# Reading a nanobody's grip on a small helical protein

## The surface under the binder

What does the binder cover? The target is the CATRA-Associated Small Protein domain-containing protein from Lentzea, and the sequence shown may be one domain of it. The covered surface runs along its helices and onto neighbouring loops, mixing a greasy patch with acidic, basic and amide side chains. The binder is a nanobody, a single antibody domain that reaches its target mainly through three loops: CDR1, CDR2 and CDR3. No experiment stands behind any of this: the structures and the outcomes alike are computed.

Target sequence: MVTIDPELVRDVAEKIQWFVDGRRTPNVWQRFDSALTAVGAAHGANDAAAMEQVLYELELLSRRVAEKQGQESAEEPPPKVRDRANELVHTLLPDDEQDE

Starting binder sequence: QVQLVETGGGLVQAGGSLRLSCAASGRTIRNYSMAWFRQAPGTEREFVALINFSGSTYYADSVKGRFVISRDNDKNMAYLQMNSLKSEDTAIYYCGATRDISAYLLREPENYDYWGQGTQVTVSS

A model of the two together, with the target as the first chain:
């Protein structure tokens, strides 16, 4: 039984959080939203290779954002994208109880 | 269920420094966003600083450059280093925690699931 490396899953979740904490162009939000769909599919299928590929694509997208920093068309995450990202991170990082 | 306890408040002269601590128990804060808010008498709870589970930080304009939020997941702690304190920083400071990740939502106190009891910071001239 193969499972996705928890550290890979956390890296993806951290990248998702990074995106929704900034202002991005509508084109970046569209590409990010597509990546969220791919993350959900990779996670649901327990597909480590797909998860690695989507992390790579998010990393590439984040570099394009840095190169275009300060564009006037940048906007906060659209509510639908923000809500999808939040829900996905909750799924990726379960809230386990800590022993007392 | 997450329990939060703030410590480190007190009386300090203007220009001085304090370090607030927020001790969490019940669950690890590793997957939580942590924030500090403050409330002076007769005002609403005001956003001060936020640190997401990934370590990204955000600050209210009034404290930028003076305050530093941080976290130590191994100790289940969040901190607020307050430097160059001013009389207008006098307030009860509250630590909050949530699983929500969006910094744009997390400046609003109603989006936090857990709160500490608060710790008083008083800045005298």
């Amino acid at each position: 039984m193969v499972t996705i490396d928890p550290e890979l899953v956390r890296d993806v979740a951290e990248k998702i959080q990074w995106f929704v904490d900034g202002r991005r162009t509508p084109n970046v939000w569209q590409r990010f939203d597509s990546a969220l769909t791919a993350v959900g599919a990779a996670h649901g299928a327990n597909d480590a290779a797909a998860m690695e590929q989507v992390l790579y694509e998010l990393e590439l997208l984040s570099r394009r954002v840095a190169e275009k920093q300060g564009q006037e068309s940048a906007e906060e995450p659209p509510p639908k994208v923000r809500d999808r990202a939040n829900e996905l991170v909750h799924t990726l990082l379960p809230d386990d109880e800590q022993d007392e | 269920q997450v329990q939060l306890v703030e410590t480190g408040g007190g009386l300090v002269q203007a220009g001085g420094s304090l370090r607030l601590s927020c001790a969490a128990s019940g669950r690890t804060i590793r997957n939580y966003s942590m924030a500090w808010f403050r409330q002076a008498p007769g005002t609403e709870r005001e956003f001060v600083a936020l640190i997401n589970f990934s370590g990204s930080t955000y600050y209210a304009d009034s404290v930028k450059g003076r305050f530093v939020i941080s976290r130590d997941n191994d100790k289940n702690m969040a901190y607020l280093q307050m430097n160059s304190l001013k009389s207008e920083d006098t307030a009860i400071y509250y630590c909050g925690a949530t699983r929500d990740i969006s910094a744009y939502l997390l400046r609003e106190p109603e989006n936090y699931d857990y709160w500490g009891q608060g710790t008083q910071v008083t800045v005298s001239s």

Residues are numbered sequentially along each chain as shown. In the modelled starting complex, the binder's Phe53 (CDR2) and Ile101 (CDR3) sit on the nonpolar part of the target, which includes Ala13, Val20, Ala85, Val89 and Leu93. Around them, polar binder side chains meet the target's Arg10, Gln17, Asp21 and Asp95. Each step below makes one or more substitutions in the current lead, which at first is this starting design. A substitution is carried forward only if the predicted binding improves.

## CDR1, CDR2 and the base of CDR3

Good or bad for binding: Gly26Tyr + Asn52Lys? Bad, by a wide margin in the prediction, so the current lead stays. Gly26, in CDR1, only brushes the target's Gln98. Asn52, in CDR2, hydrogen-bonds to the target's Gln17 and Asp21 and rests against Gln17. With both substitutions the model offers no dependable arrangement, so any new contacts can't be read. Lysine's positive charge might even be expected to suit Asp21, so the contacts don't explain the loss, and the two substitutions can't be told apart.

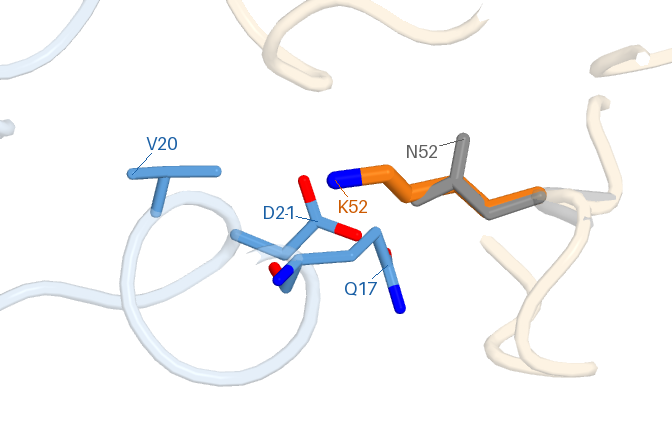
Asn52Lys laid onto the earlier design's pose, with the old side chain in gray, the new one in orange and the target's Gln17, Val20 and Asp21 in blue. Each close-up shows one of several predicted models, with close polar atoms joined by dashes; the text goes by what most predictions agree on, which may be fewer bonds.

Is the Arg99Ile variant worth pursuing for binding? No, it is predicted to bind far worse, and the current lead is unchanged. Arg99, in CDR3, forms a salt bridge with the target's Asp95, hydrogen-bonds to the backbone of Leu93 and lies against His90, while its own backbone also bonds to His90. The variant has no trustworthy modelled pose. A likely reason is that isoleucine, being uncharged and nonpolar, can't replace the attraction to Asp95.

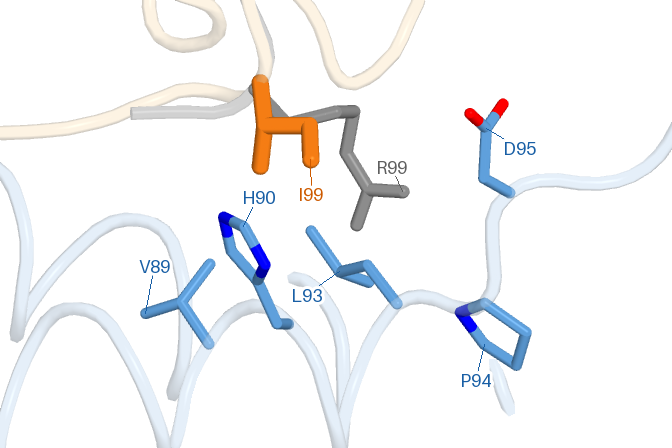
Arg99Ile laid onto the earlier design's pose, beside the target's Val89, His90, Leu93, Pro94 and Asp95.

Could you check whether Tyr32His + Phe53Lys gives the target a stronger partner than the current lead? It gives a much weaker one, according to the prediction, and neither substitution is kept. In the lead, Tyr32 of CDR1 hydrogen-bonds to the target's Asp95 and touches it, while Phe53 of CDR2 nestles among Ala13, Glu14, Gln17, Val89 and Leu93. The new complex isn't modelled with confidence. Placing a charged lysine against the nonpolar members of that patch probably hurts, though the pair doesn't show how much Tyr32His adds.

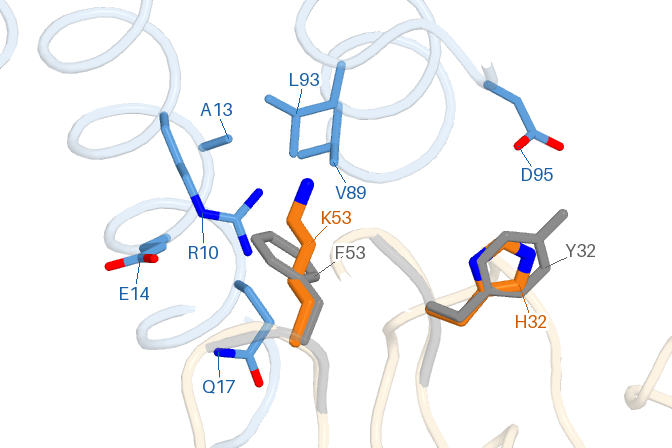
Tyr32His and Phe53Lys laid onto the earlier design's pose, with the target's Arg10, Ala13, Glu14, Gln17, Val89, Leu93 and Asp95.

Good or bad for binding: Arg99Tyr? Bad again, and the predicted drop is large; the current lead holds. The starting contacts are those already described for Arg99: the salt bridge with the target's Asp95, the bond to Leu93's backbone and the contact with His90. Tyrosine is large and can hydrogen-bond, yet the model finds no reliable pose for it. Like isoleucine, it lacks arginine's positive charge, which may be what this spot near Asp95 needs.

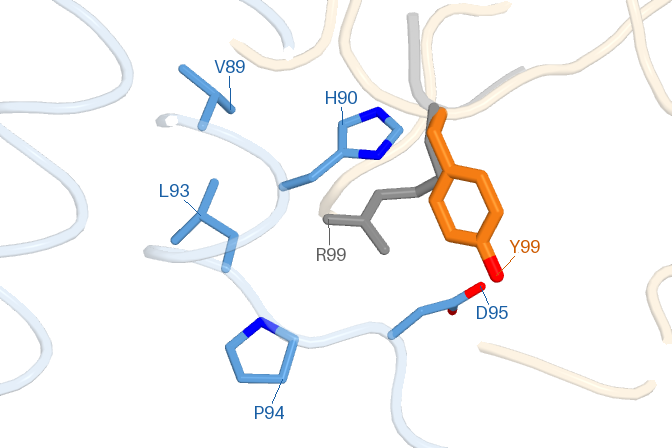
Arg99Tyr laid onto the earlier design's pose, near the target's Val89, His90, Leu93, Pro94 and Asp95.

Is the Phe53His variant worth pursuing for binding? No, it is predicted to bind far worse, and Phe53 stays in the lead. The phenylalanine touches the target's Ala13, Glu14, Gln17, Val89 and Leu93. Histidine is also aromatic, but with it the modelled complex becomes too uncertain to interpret. Since histidine is more polar than phenylalanine, the inference is that an aromatic ring alone isn't enough here and that greasiness matters too.

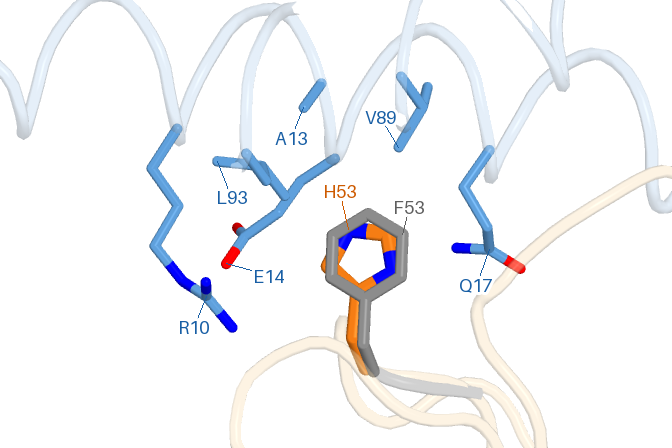
Phe53His laid onto the earlier design's pose, with the target's Arg10, Ala13, Glu14, Gln17, Val89 and Leu93.

## The far side of CDR3

Does Asp100Gln + Glu110Lys give the target a stronger partner than the current lead? Yes, a stronger one is predicted, and both substitutions carry forward. Asp100, in CDR3, has only marginal contact with the target's Asn86 and His90; as glutamine, it hydrogen-bonds to Asn86. Nearby, the binder's Ser102 gains contact with Val20 and a hydrogen bond to its backbone. Position 110, late in CDR3, has no steady target contact before or after. Glutamine's neutral amide may suit Asn86 better than a charged acid does, but the share due to Glu110Lys remains unknown.

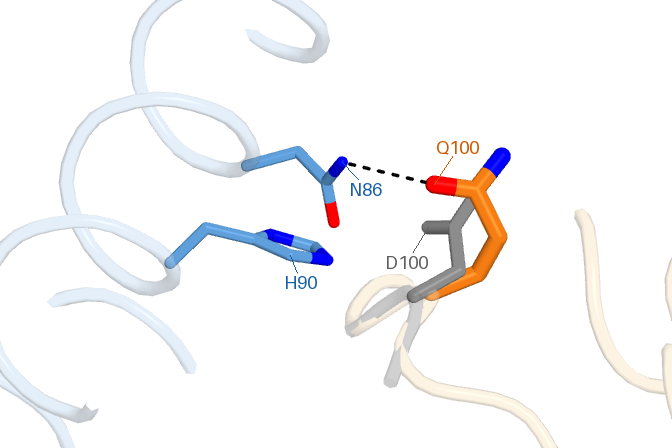
Asp100Gln in close-up with the target's Asn86 and His90.

Good or bad for binding: Tyr58Phe + Tyr104Arg? Bad, on the model's estimate, so the lead keeps both tyrosines. At position 58, in CDR2, phenylalanine still touches the target's Asp21 but loses the hydrogen bond to it. At position 104, in CDR3, tyrosine contacts Asp21, Gly22, Glu76 and Pro77 and bonds to the backbone of Arg23. Arginine trades most of this for a salt bridge with Glu76, and it also sits near the like-charged Arg82. Gln100 and Ser102 lose their recently gained contacts as well. The lost polar bonds probably outweigh the new salt bridge, but the two substitutions can't be judged separately.

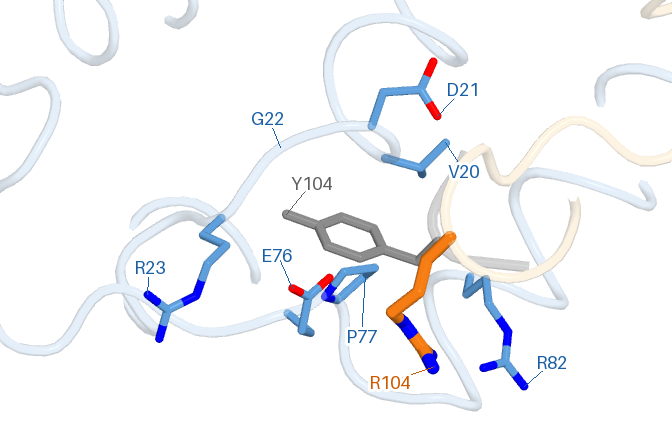
Tyr104Arg in close-up with the target's Val20, Asp21, Gly22, Arg23, Glu76, Pro77 and Arg82.

## Asn31 and position 52

Is the Asn31Leu variant worth pursuing for binding? No, it is predicted to bind worse, and the substitution is dropped. Asn31, in CDR1, hydrogen-bonds to the target's Arg10 and to the backbone of Pro94 while resting on Leu93. Leucine keeps the contact with Leu93 and adds one with Asp95, but both hydrogen bonds vanish. Neighbouring binder residues loosen too: Arg30 loses its backbone bond to Arg10, Tyr32 its contact with Asp95, and Phe53 its contact with Glu14. A nonpolar side chain can't make the hydrogen bonds asparagine offers, which plausibly accounts for the decline.

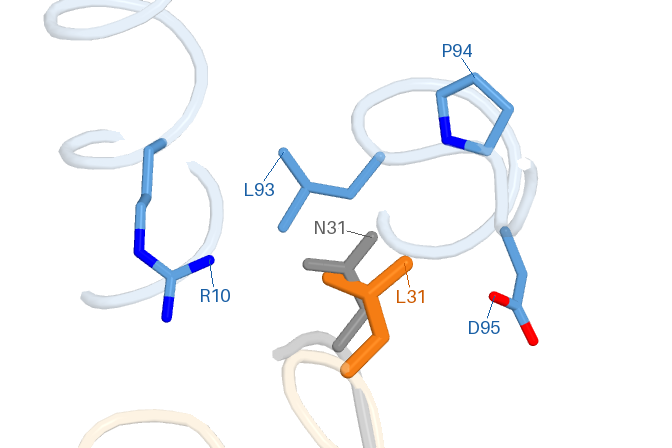
Asn31Leu in close-up with the target's Arg10, Leu93, Pro94 and Asp95.

Would Asn52Gln make a stronger partner for the target than the current lead? Yes, a stronger one by prediction, and glutamine becomes part of the lead. It keeps the contact with the target's Gln17 and the hydrogen bond to Asp21, though the bond to Gln17 goes. Elsewhere, Thr28 of the binder reaches Asp96, while Arg99 loses contact with Asp95, and Gln100 and Ser102 lose their hydrogen bonds to Asn86 and to the backbone of Val20. On paper that is more lost than gained, so the contacts don't explain the improvement. What can be said is that glutamine keeps asparagine's neutral amide on a longer side chain.

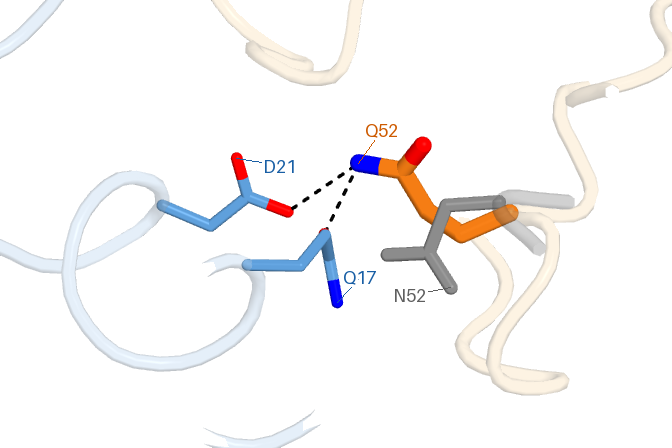
Asn52Gln in close-up with the target's Gln17 and Asp21.

## CDR3 away from and against the target

Good or bad for binding: Pro109Glu? Neither: the predicted binding is about the same, and proline stays in the lead. Position 109, late in CDR3, makes no steady contact with the target in either form. The small shifts lie elsewhere, where the binder's Arg99 regains contact with Asp95 and Thr28 loses Asp96. With no direct partner at this position, a near-neutral result is unsurprising.

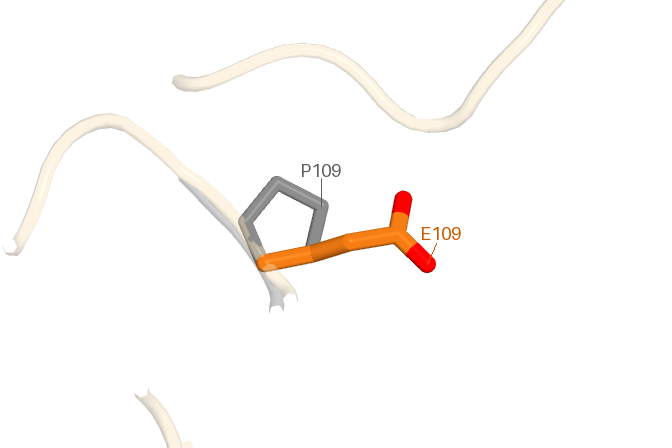
Pro109Glu in close-up, with no target residue close enough to be drawn.

Is the Arg99Gln variant worth pursuing for binding? No, the prediction is far worse, and arginine remains. In the current lead, Arg99 lies against the target's His90 and hydrogen-bonds to the backbone of Leu93, with Asp95 still in the neighbourhood. Glutamine is polar and could in principle hydrogen-bond, yet the model reaches no confident placement. As with isoleucine and tyrosine, the positive charge is gone, which again fits a need for charge near Asp95.

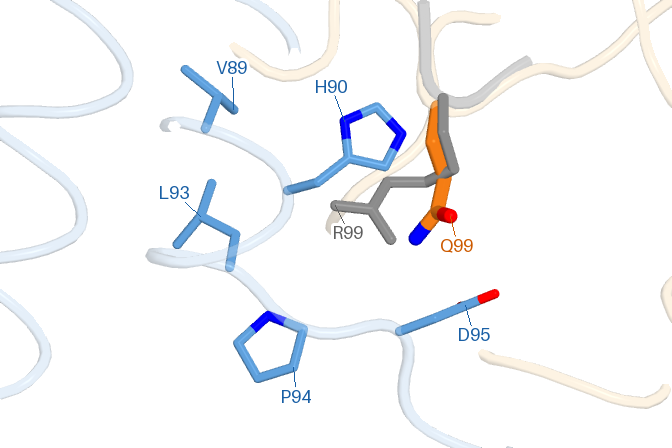
Arg99Gln laid onto the earlier design's pose, with the target's Val89, His90, Leu93, Pro94 and Asp95.

## CDR1 and CDR2 along the first helix

Does Arg30Tyr offer the target a stronger partner than the current lead? No, a much weaker one is predicted, and the lead is untouched. Arg30, in CDR1, hydrogen-bonds through its backbone to the target's Arg10, although the two positive side chains sit close together. Removing that like charge might be expected to help. Instead the modelled pose becomes unreliable, and the listed contacts don't say why.

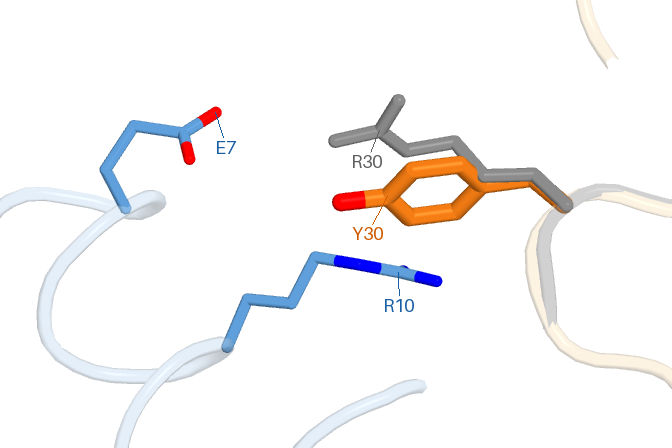
Arg30Tyr laid onto the earlier design's pose, with the target's Glu7 and Arg10.

Good or bad for binding: Ser54Thr? Neither good nor bad: the prediction barely moves, and serine is kept. Ser54, in CDR2, touches the target's Glu14 and hydrogen-bonds to Gln17. Threonine does both and also rests against Gln17. Next door, however, Phe53 loses its backbone bond to Arg10 and its contacts with Ala13 and Glu14. The slightly bulkier threonine may gain locally about what its neighbour gives up.

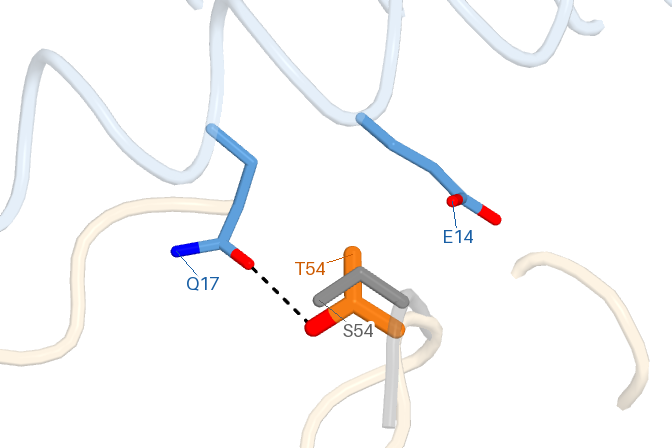
Ser54Thr in close-up with the target's Glu14 and Gln17.

Is the Arg27Val + Phe53Met variant worth pursuing for binding? No, it is predicted to bind worse, so both original residues stay. Arg27, in CDR1, has a salt bridge with the target's Asp95; valine leaves only a glancing contact there. Methionine at position 53 still touches Ala13, Glu14, Gln17 and Leu93, but loses Val89 and the backbone bond to Arg10. Some contacts appear elsewhere, including a bond from Ser102 to Val20's backbone, while Asn31 and Ser54 lose hydrogen bonds. Losing the charge that faces Asp95 is a plausible cost, but the pair leaves the blame shared.

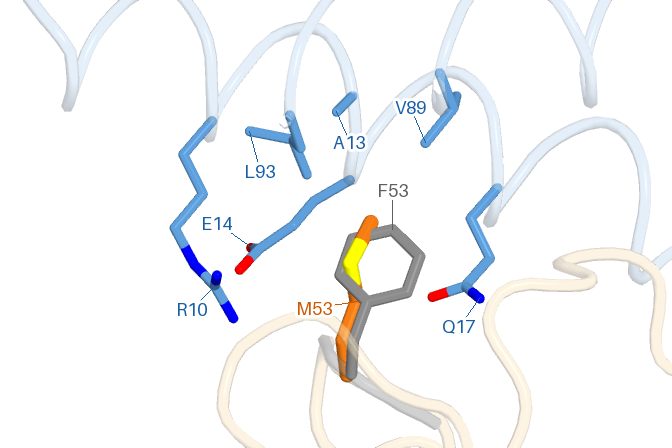
Phe53Met in close-up with the target's Arg10, Ala13, Glu14, Gln17, Val89 and Leu93.

Could Arg30Leu + Tyr58Phe give the target a stronger partner than the current lead? No, the predicted partner is much weaker, and neither substitution survives. Arg30 bonds through its backbone to the target's Arg10, and Tyr58 hydrogen-bonds to Asp21 and rests against it. The variant yields no pose firm enough to read. Phenylalanine can't make tyrosine's side-chain hydrogen bond, which may contribute; the effect of Arg30Leu isn't explained by the contacts, and the pair doesn't separate them.

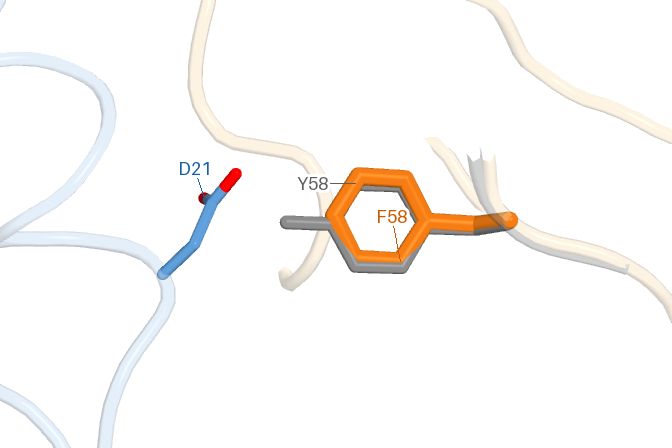
Tyr58Phe laid onto the earlier design's pose, with the target's Asp21.

## Position 106 in CDR3

Good or bad for binding: Leu106Asn? Good, on the computed evidence, and asparagine enters the lead. Neither leucine nor asparagine makes a steady contact with the target here. The gains are at other binder positions: the backbones of Ser54 and Ile101 each form a hydrogen bond to the target's Gln17, and Ala103 touches Asp21. How a substitution at position 106 brings these about isn't visible in the contacts.

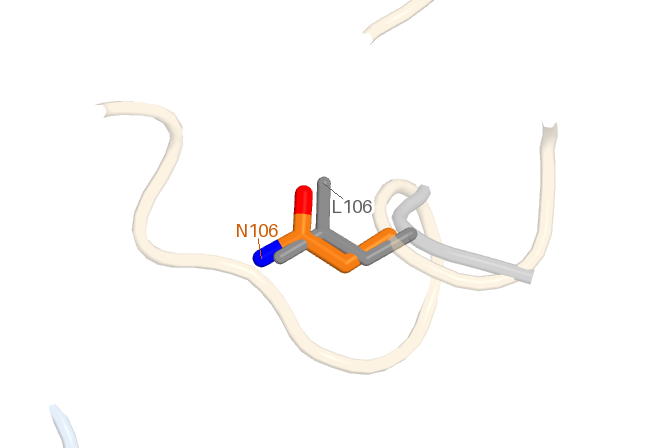
Leu106Asn in close-up, with no target residue close enough to be drawn.

## The whole interface

Which design stands at the end? It is the one carrying Asn52Gln, Asp100Gln, Leu106Asn and Glu110Lys, predicted to bind far better than the starting design, with a confidently modelled interface.

Final binder sequence: QVQLVETGGGLVQAGGSLRLSCAASGRTIRNYSMAWFRQAPGTEREFVALIQFSGSTYYADSVKGRFVISRDNDKNMAYLQMNSLKSEDTAIYYCGATRQISAYLNREPKNYDYWGQGTQVTVSS

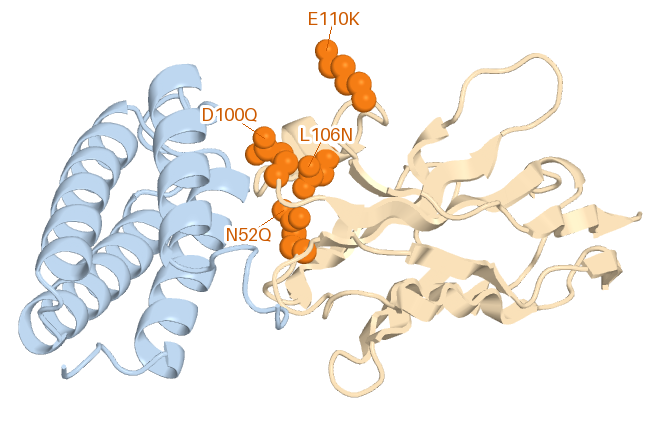
The whole final complex, with the target in pale blue, the binder in pale orange and the side chains that differ from the start as orange spheres.

What does this target want from a binder? The predictions favor arginine at position 99, near Asp95: isoleucine, tyrosine and glutamine all fare far worse. They favor a large, greasy aromatic at position 53, against Ala13, Val89 and Leu93. Histidine is a poor substitute, while lysine and methionine also lose, though each was tried alongside another substitution.

Arginine at position 30 is worth keeping despite its closeness to the target's Arg10, for reasons the contacts leave open. Asparagine at 31 serves better than leucine, consistent with a need for hydrogen bonding. At 52, a neutral amide suits the spot beside Gln17 and Asp21, with glutamine favored over asparagine; lysine looks risky, though it was tried only with Gly26Tyr.

Tyrosines at 58 and 104, and arginine at 27, are sensible to retain, but the evidence comes only from paired substitutions. Ile101 fills the nonpolar patch in the final model and was never varied. Lastly, positions with little or no direct contact aren't always idle: Pro109Glu changes almost nothing, yet Leu106Asn helps. What the predictions advise against most clearly is giving up the charge at 99 or the greasy ring at 53.